# Reshaping a Minibinder for Acyl Carrier Protein

Our target is acyl carrier protein.

Here is its sequence: MTDDVLLNKTDDALEKNVLERVKSMVSKQLTADPSQVVLNARFIEDLGADSLDTVELVMAFEEEFSLDISEEAANKIMTVGDAVKFITHELQNKK

And here is the minibinder we start from: PSRREEIMEAIKNPYVFKFVKEMYKKLLKEMSDRSKKEVKEIMWEILDELWDDEEFKKLREKQ

The two are predicted to dock like this:
């Protein structure tokens, strides 16, 4: 029981860490006000990204988190929340 | 639709996405002394020139 509570808190901490890093990267790349970089914000429609920005963001995420993001997975990352969820999941599975 | 809009739609194809990603990665590395903004505009120019290239057309038709 106690171990499950600690694991849940650790998972929450990881997700918050990923969110903070993703927000910083997106804000800098798109020159967006950090207040606009919320979970449901869409990179293209809400944050003004073009297709090369999305390609560059994927490359930045791969480098920052030492992940390999498949082209099919990258095409499903449309919002800040999509990115955070995908990256967090990958880091949890990385051993 | 504009050429940039056509390119944006084409990049949804995973084969096109992979090609663009690898090319842009190489371009950013080769032009590391330029700003990212400058390199991005050069990349758009390259993609515009490639649009009618027969090999790029074949790539866009892959599924």
């Amino acid at each position: 029981m106690t171990d499950d509570v600690l694991l849940n808190k650790t998972d929450d901490a990881l997700e918050k860490n990923v969110l903070e890093r993703v927000k910083s990267m997106v804000s800098k790349q798109l020159t967006a006000d950090p207040s606009q970089v919320v979970l449901n914000a869409r990179f293209i429609e809400d944050l003004g990204a073009d297709s090369l920005d999305t390609v560059e963001l994927v490359m930045a995420f791969e480098e920052e988190f030492s992940l390999d993001i498949s082209e099919e997975a990258a095409n499903k990352i449309m919002t800040v929340g999509d990115a955070v969820k995908f990256i967090t999941h990958e880091l949890q599975n990385k051993k | 639709p504009s050429r940039r809009e056509e390119i944006m739609e084409a990049i949804k194809n995973p084969y096109v996405f992979k090609f663009v990603k690898e090319m842009y990665k190489k371009l950013l590395k080769e032009m590391s002394d330029r700003s990212k903004k400058e390199v991005k505009e050069i990349m758009w120019e390259i993609l515009d020139e490639l649009w009618d290239d027969e090999e790029f057309k074949k790539l866009r038709e892959k599924q």

Every structure and every verdict on binding that follows is computed, not measured.

## Step 1: N13S and K40R

We begin with two mutations, N13S and K40R. The binder's Asn13, in a loop, only grazes the target's Asn75. Its Lys40, in helix 3, forms salt bridges with the target's Asp50 and Asp53 and rests against Leu52.

The predicted outcome of this pair for engagement of the target is essentially no change, so the starting design remains our parent sequence, the best so far.

Ser13 still grazes Asn75, Arg40 keeps the lysine's partners and adds the target's Glu56, and the binder's Met8 now meets Asp50. An extra salt bridge, it seems, need not bring a benefit.

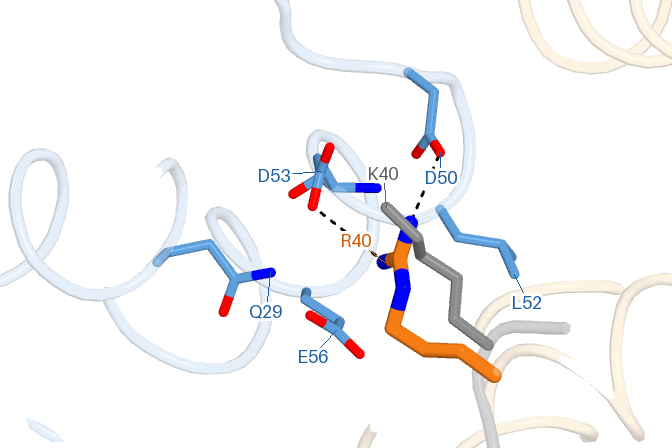
Here is K40R near the target's Asp50, Asp53 and Glu56, with the old side chain gray, the new one orange and target residues blue. Here and below, any dashes link polar atoms that lie close in one sampled model; a bond that most other predictions lack is treated as absent in the text.

## Step 2: L28K and K36R

Next come L28K in helix 2 and K36R in helix 3. Leu28 makes only glancing contact with the target's Met59, while Lys36 pairs with the target's Glu56.

The way I see it, this combination is a predicted gain for binding, and it becomes the parent sequence.

Lys28 lies against Met59 and Glu56, forming a salt bridge with the latter. Arg36 bridges to the target's Asp53 and Glu56 and hydrogen-bonds to the backbone of its Gln29. Positive charge plausibly suits this acidic patch, but this step cannot tell us which mutation matters.

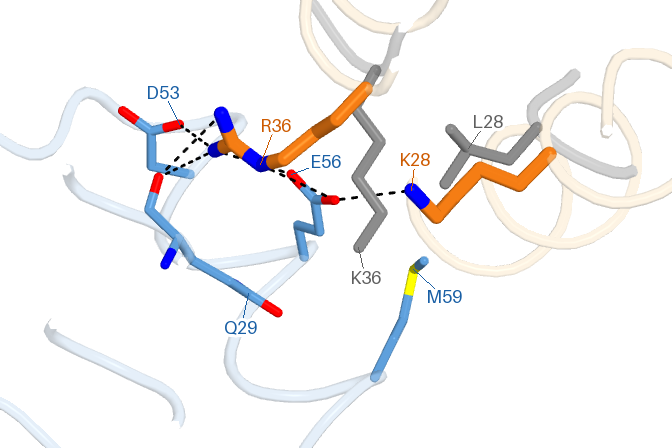
K36R and L28K appear with the target's Gln29, Asp53, Glu56 and Met59.

## Step 3: K21E

K21E reverses a charge in helix 2. Lys21 lies against the target's Val55 and Met59 and makes a salt bridge with its Glu62.

There is reason to expect that K21E makes binding to the target much weaker. We keep the lysine.

Glu21 still touches Met59, but loses Val55 and puts a negative charge beside Glu62. Elsewhere, the binder's Lys28 leaves Met59 and its Lys40 settles against the target's Asp50. The likeliest problem is that an attraction has become a repulsion.

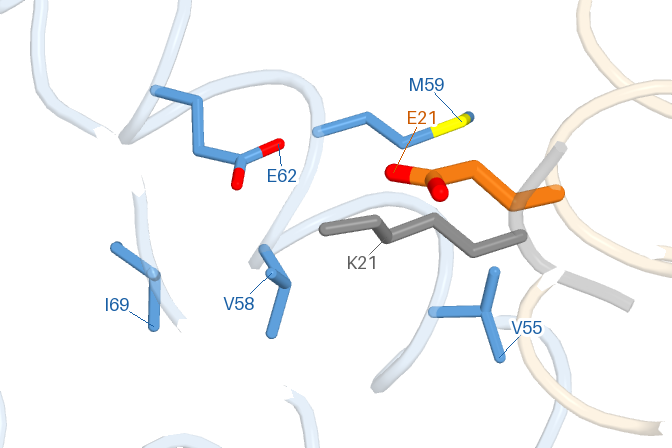
K21E is shown with target residues including Val55, Met59 and Glu62.

## Step 4: K25I

One turn along helix 2, we try K25I. Lys25 leans on the target's Met59.

K25I, applied to this binder, yields a looser binder in the prediction, so the parent sequence stands.

Ile25 leans on Met59 too, so the contacts do not explain the loss. Perhaps a positive charge helps near this acidic surface even without a salt bridge.

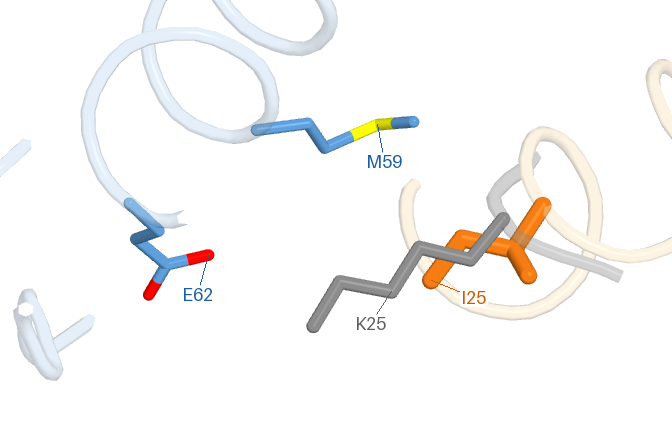
Here we see K25I with the target's Met59 and Glu62.

## Step 5: F17Q and R36E

Now take F17Q together with R36E. Phe17, in helix 2, sits against the target's Val55, Val58, Glu71 and Ala74. Arg36 holds the target's Gln29, Asp53 and Glu56.

The computed outcome of these mutations for engagement of the target is a large loss, and neither goes forward.

The binder can no longer be placed reliably, so I have no new contacts to describe. Glutamate may be repelled by the acidic patch, and glutamine gives up a hydrophobic ring. Either or both could be responsible.

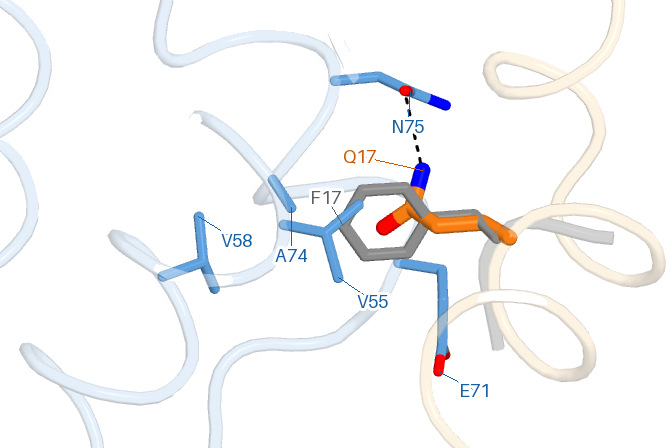
F17Q appears among target residues including Val55, Val58, Glu71 and Ala74.

## Step 6: F17L

We return to that position with F17L alone. Remember that the ring touches the target's Val55, Val58, Glu71 and Ala74.

As I read the prediction, F17L is a large gain for binding. It joins the parent sequence.

Leu17 keeps only the contact with Glu71. However, the binder's Pro14 now meets the target's Glu72, its Lys21 gains a salt bridge with Glu71, and its Lys40 rests against the target's Asp50. My inference is that a smaller side chain, still hydrophobic, lets the neighbors settle more favorably.

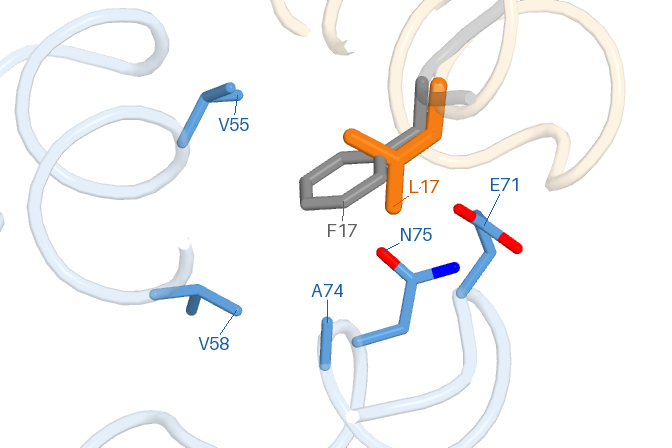
F17L is shown with target residues including Val55, Val58, Glu71 and Ala74.

## Step 7: K18I

Next door in helix 2 we have K18I. Lys18 lies against the target's Glu71.

We have reason to expect that K18I makes binding weaker, and we leave it behind.

Ile18 still touches Glu71. Farther away, the binder's Glu41 comes close to the like-charged Asp50 of the target, and its Tyr24 loses packing against the target's Glu56. Removing a positive charge beside an acid may cost attraction and shift the binder a little.

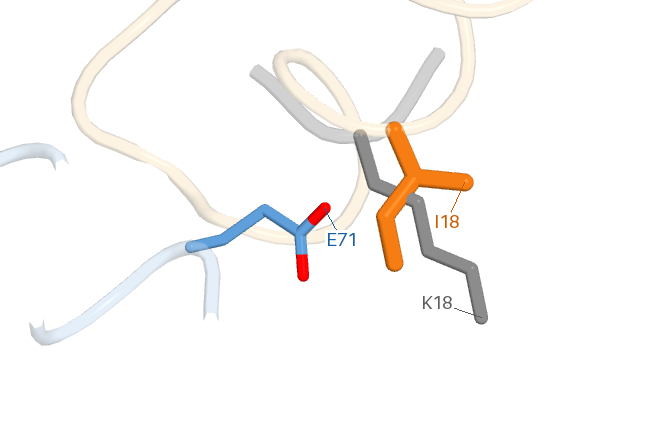
Here is K18I beside the target's Glu71.

## Step 8: Y24K

Y24K puts another lysine into helix 2. Tyr24 covers the target's Leu52, Glu56 and Met59, and hydrogen-bonds to Glu56.

Applied to this binder, Y24K is predicted to yield a far looser complex. The tyrosine stays.

No trustworthy arrangement of the two proteins emerges. Lysine probably cannot replace a broad ring over leucine and methionine, however acidic the surroundings.

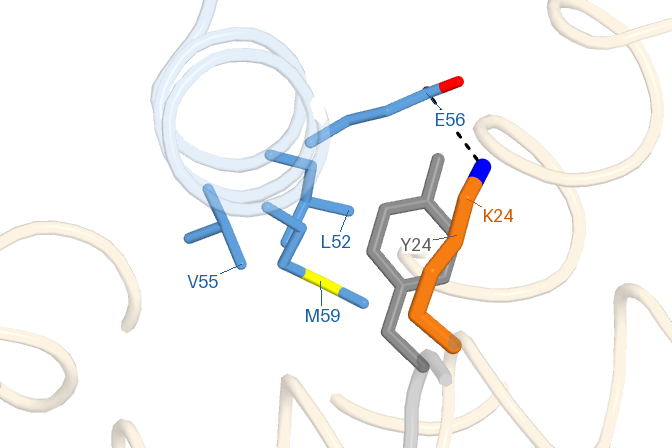
Y24K appears with the target's Leu52, Val55, Glu56 and Met59.

## Step 9: K21R

With K21R, we revisit the binder's Lys21. It currently touches the target's Val55 and Met59 and bridges to both Glu62 and Glu71.

For engagement of the target, the modelled outcome of K21R is about the same as before. The parent sequence keeps lysine.

Arg21 preserves both salt bridges, hydrogen-bonds to the backbone of the target's Ile69, and trades packing against Val55 and Met59 for Glu71. Taken with K21E, this suggests that the positive charge matters more than which side chain supplies it.

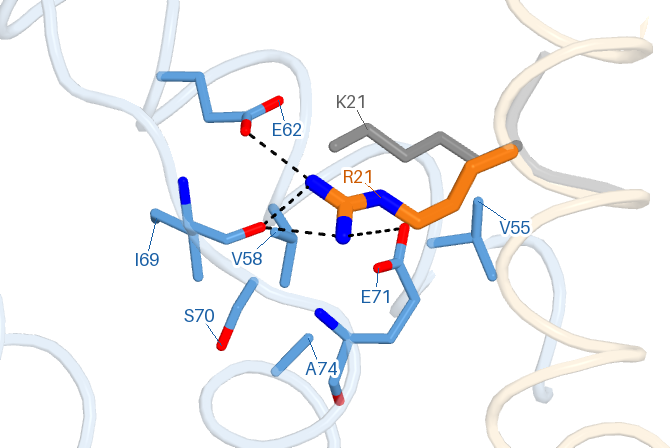
K21R is shown among target residues including Glu62, Ile69 and Glu71.

## Step 10: M8S

Let's move to helix 1 for M8S. Met8 rests against the target's Ser51.

The way I see it, M8S is a computed gain for binding, and we carry it forward.

Ser8 makes a hydrogen bond to Ser51. A small polar side chain plausibly matches that hydroxyl better than a long, greasy one does.

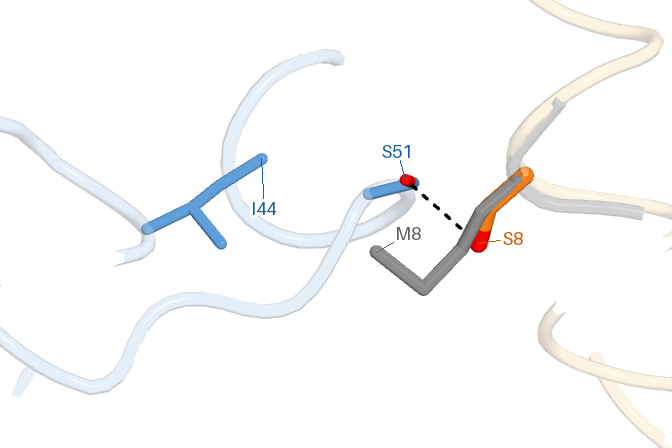
Here we see M8S with the target's Ile44 and Ser51.

## Step 11: I11S

I11S brings a second serine into helix 1. Ile11 lightly brushes the target's Ser51, Leu52, Val55 and Asn75.

There is reason to expect weaker binding from I11S, so the parent sequence is unchanged.

Ser11 brushes only Ser51 and Asn75. The binder's Lys21 gains contact with Val55 and its Trp44 with Ser51, but its Ser8 loses the hydrogen bond and its Tyr24 loses packing against the target's Glu56. I suspect that isoleucine's bulk helps hold the surrounding contacts in position.

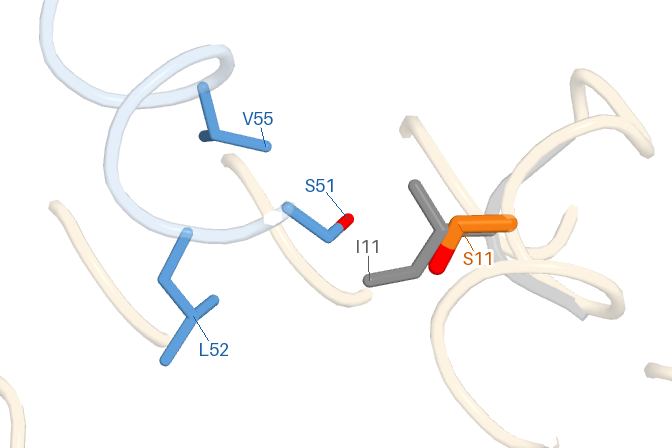
I11S appears with the target's Ser51, Leu52 and Val55.

## Step 12: W44V and L47Y

In helix 3, we try W44V with L47Y. Both original residues lie against the target's Leu52, and Trp44 also touches and hydrogen-bonds to the target's Asp50.

Together, these mutations yield what is expected to be a much looser binder. We keep neither.

The binder's position on the target becomes too uncertain for us to read contacts. Valine cannot make tryptophan's hydrogen bond, and tyrosine may crowd Leu52, but we cannot separate the two effects.

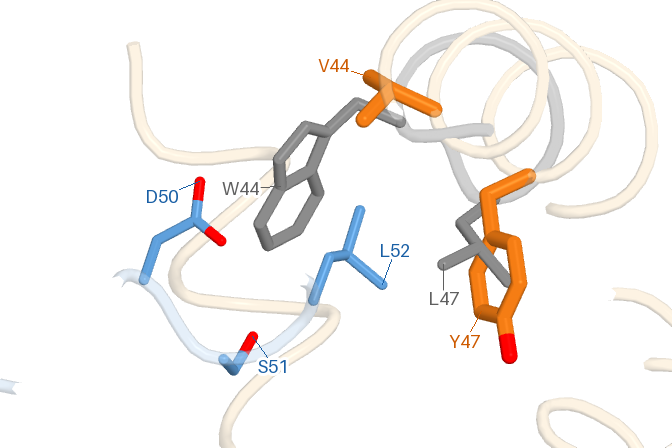
W44V and L47Y are shown with the target's Asp50, Ser51 and Leu52.

## Step 13: K25R

Back in helix 2, consider K25R. Lys25 still leans on the target's Met59.

The predicted outcome of K25R for engagement of the target is no real change, and lysine remains.

Arg25 keeps Met59 and adds a salt bridge with the target's Glu62. Since isoleucine fares worse here, a long, positive side chain seems useful, with either kind sufficient.

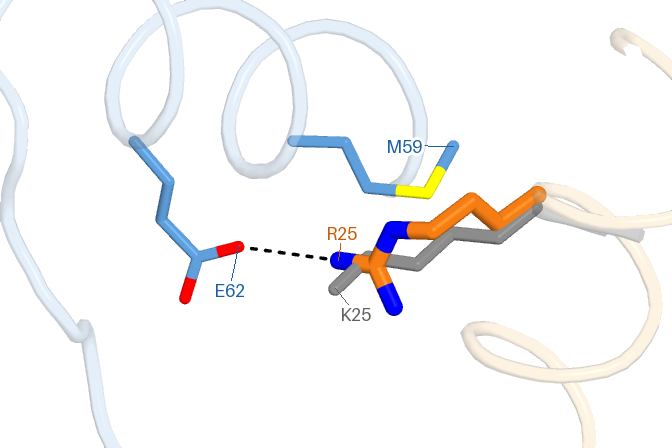
Here is K25R near the target's Met59 and Glu62.

## Step 14: Y24F

Y24F removes a single hydroxyl from the binder. Tyr24 now covers the target's Leu52, Val55, Glu56 and Met59, with a hydrogen bond to Glu56.

To my eye, Y24F is a non-event for predicted binding. We stay with the parent sequence.

Phe24 loses the hydrogen bond and keeps all the packing. Set beside Y24K, this points to the ring as the valuable part.

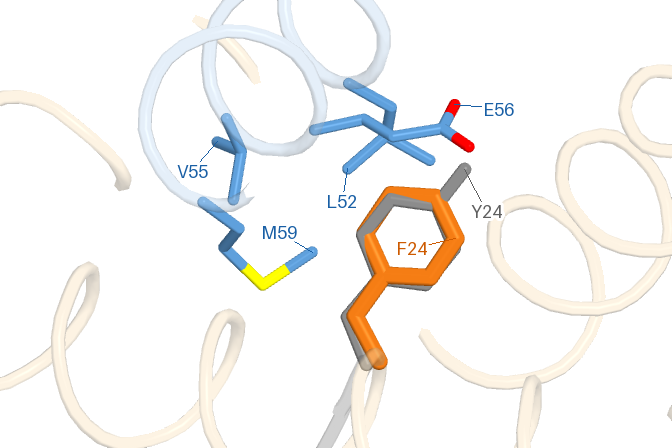
Y24F is shown with the target's Leu52, Val55, Glu56 and Met59.

## Step 15: Y15H

Near the start of helix 2, we try Y15H. Tyr15 has no consistent contact with the target.

We can expect that Y15H makes binding neither stronger nor weaker, and it is not adopted.

His15 finds no lasting partner on the target either, presumably because this position lies outside the interface.

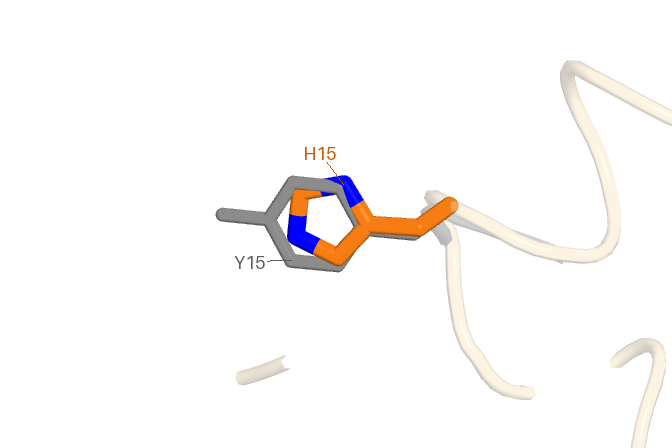
Y15H appears with no target residue near enough to draw.

## Step 16: K28I

Now consider K28I in helix 2. Lys28 lies against the target's Glu56 and forms a salt bridge with it.

K28I, applied to this binder, yields a design predicted to be about equivalent to the parent sequence, which we retain.

Ile28 gives up the salt bridge and only skims the target's Met59, so that bridge looks dispensable. This hints that Arg36 matters more in step 2, although we never see K36R alone.

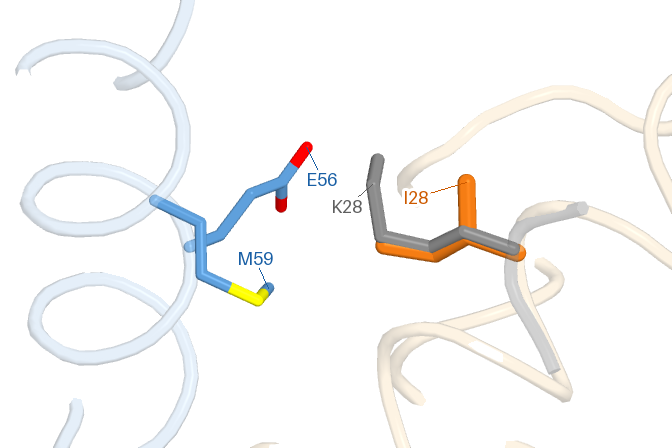
Here we see K28I with the target's Glu56 and Met59.

## What this target wants

The best design overall carries M8S, F17L, L28K and K36R. It is predicted to bind far better than the starting design, with a confidently modelled interface.

Here is its sequence: PSRREEISEAIKNPYVLKFVKEMYKKLKKEMSDRSRKEVKEIMWEILDELWDDEEFKKLREKQ

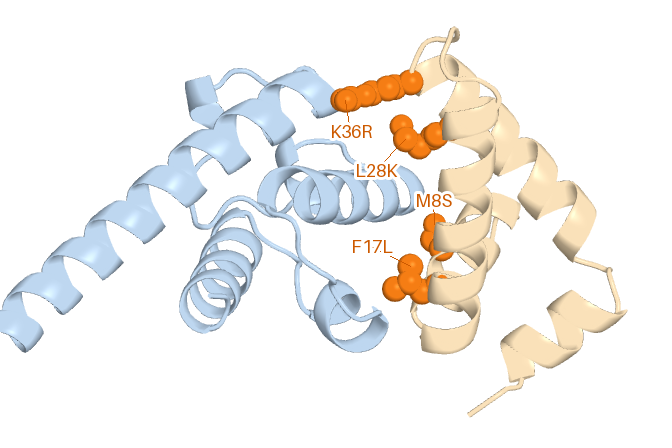
This is the whole final complex, with the target pale blue, the binder pale orange and the side chains that differ from the start as orange spheres.

The predictions favor a hydrophobic center with positive charges around it. In the center, the binder's Tyr24, Met43, Trp44 and Leu47 gather around the target's Leu52, with Tyr24 also reaching Val55 and Met59. Binder position 24 appears to need a ring, either tyrosine or phenylalanine. Trp44 and Leu47 are worth keeping, though we only see them changed together.

Around that center, the predictions favor lysine or arginine at binder positions 21, 25 and 40, along with Lys18 and Arg36. These lie along the target's acidic residues Asp50, Asp53, Glu56, Glu62 and Glu71. Fit matters too: the binder does better with leucine than phenylalanine at 17, and with serine than methionine at 8. Its positions 15 and 28 look more tolerant.

What the predictions discourage is an acid facing the target's acids, isoleucine in place of the binder's Lys18 or Lys25, and the loss of hydrophobic bulk at its positions 11 and 24. They also give us little reason to chase extra salt bridges where a positive charge is already in place.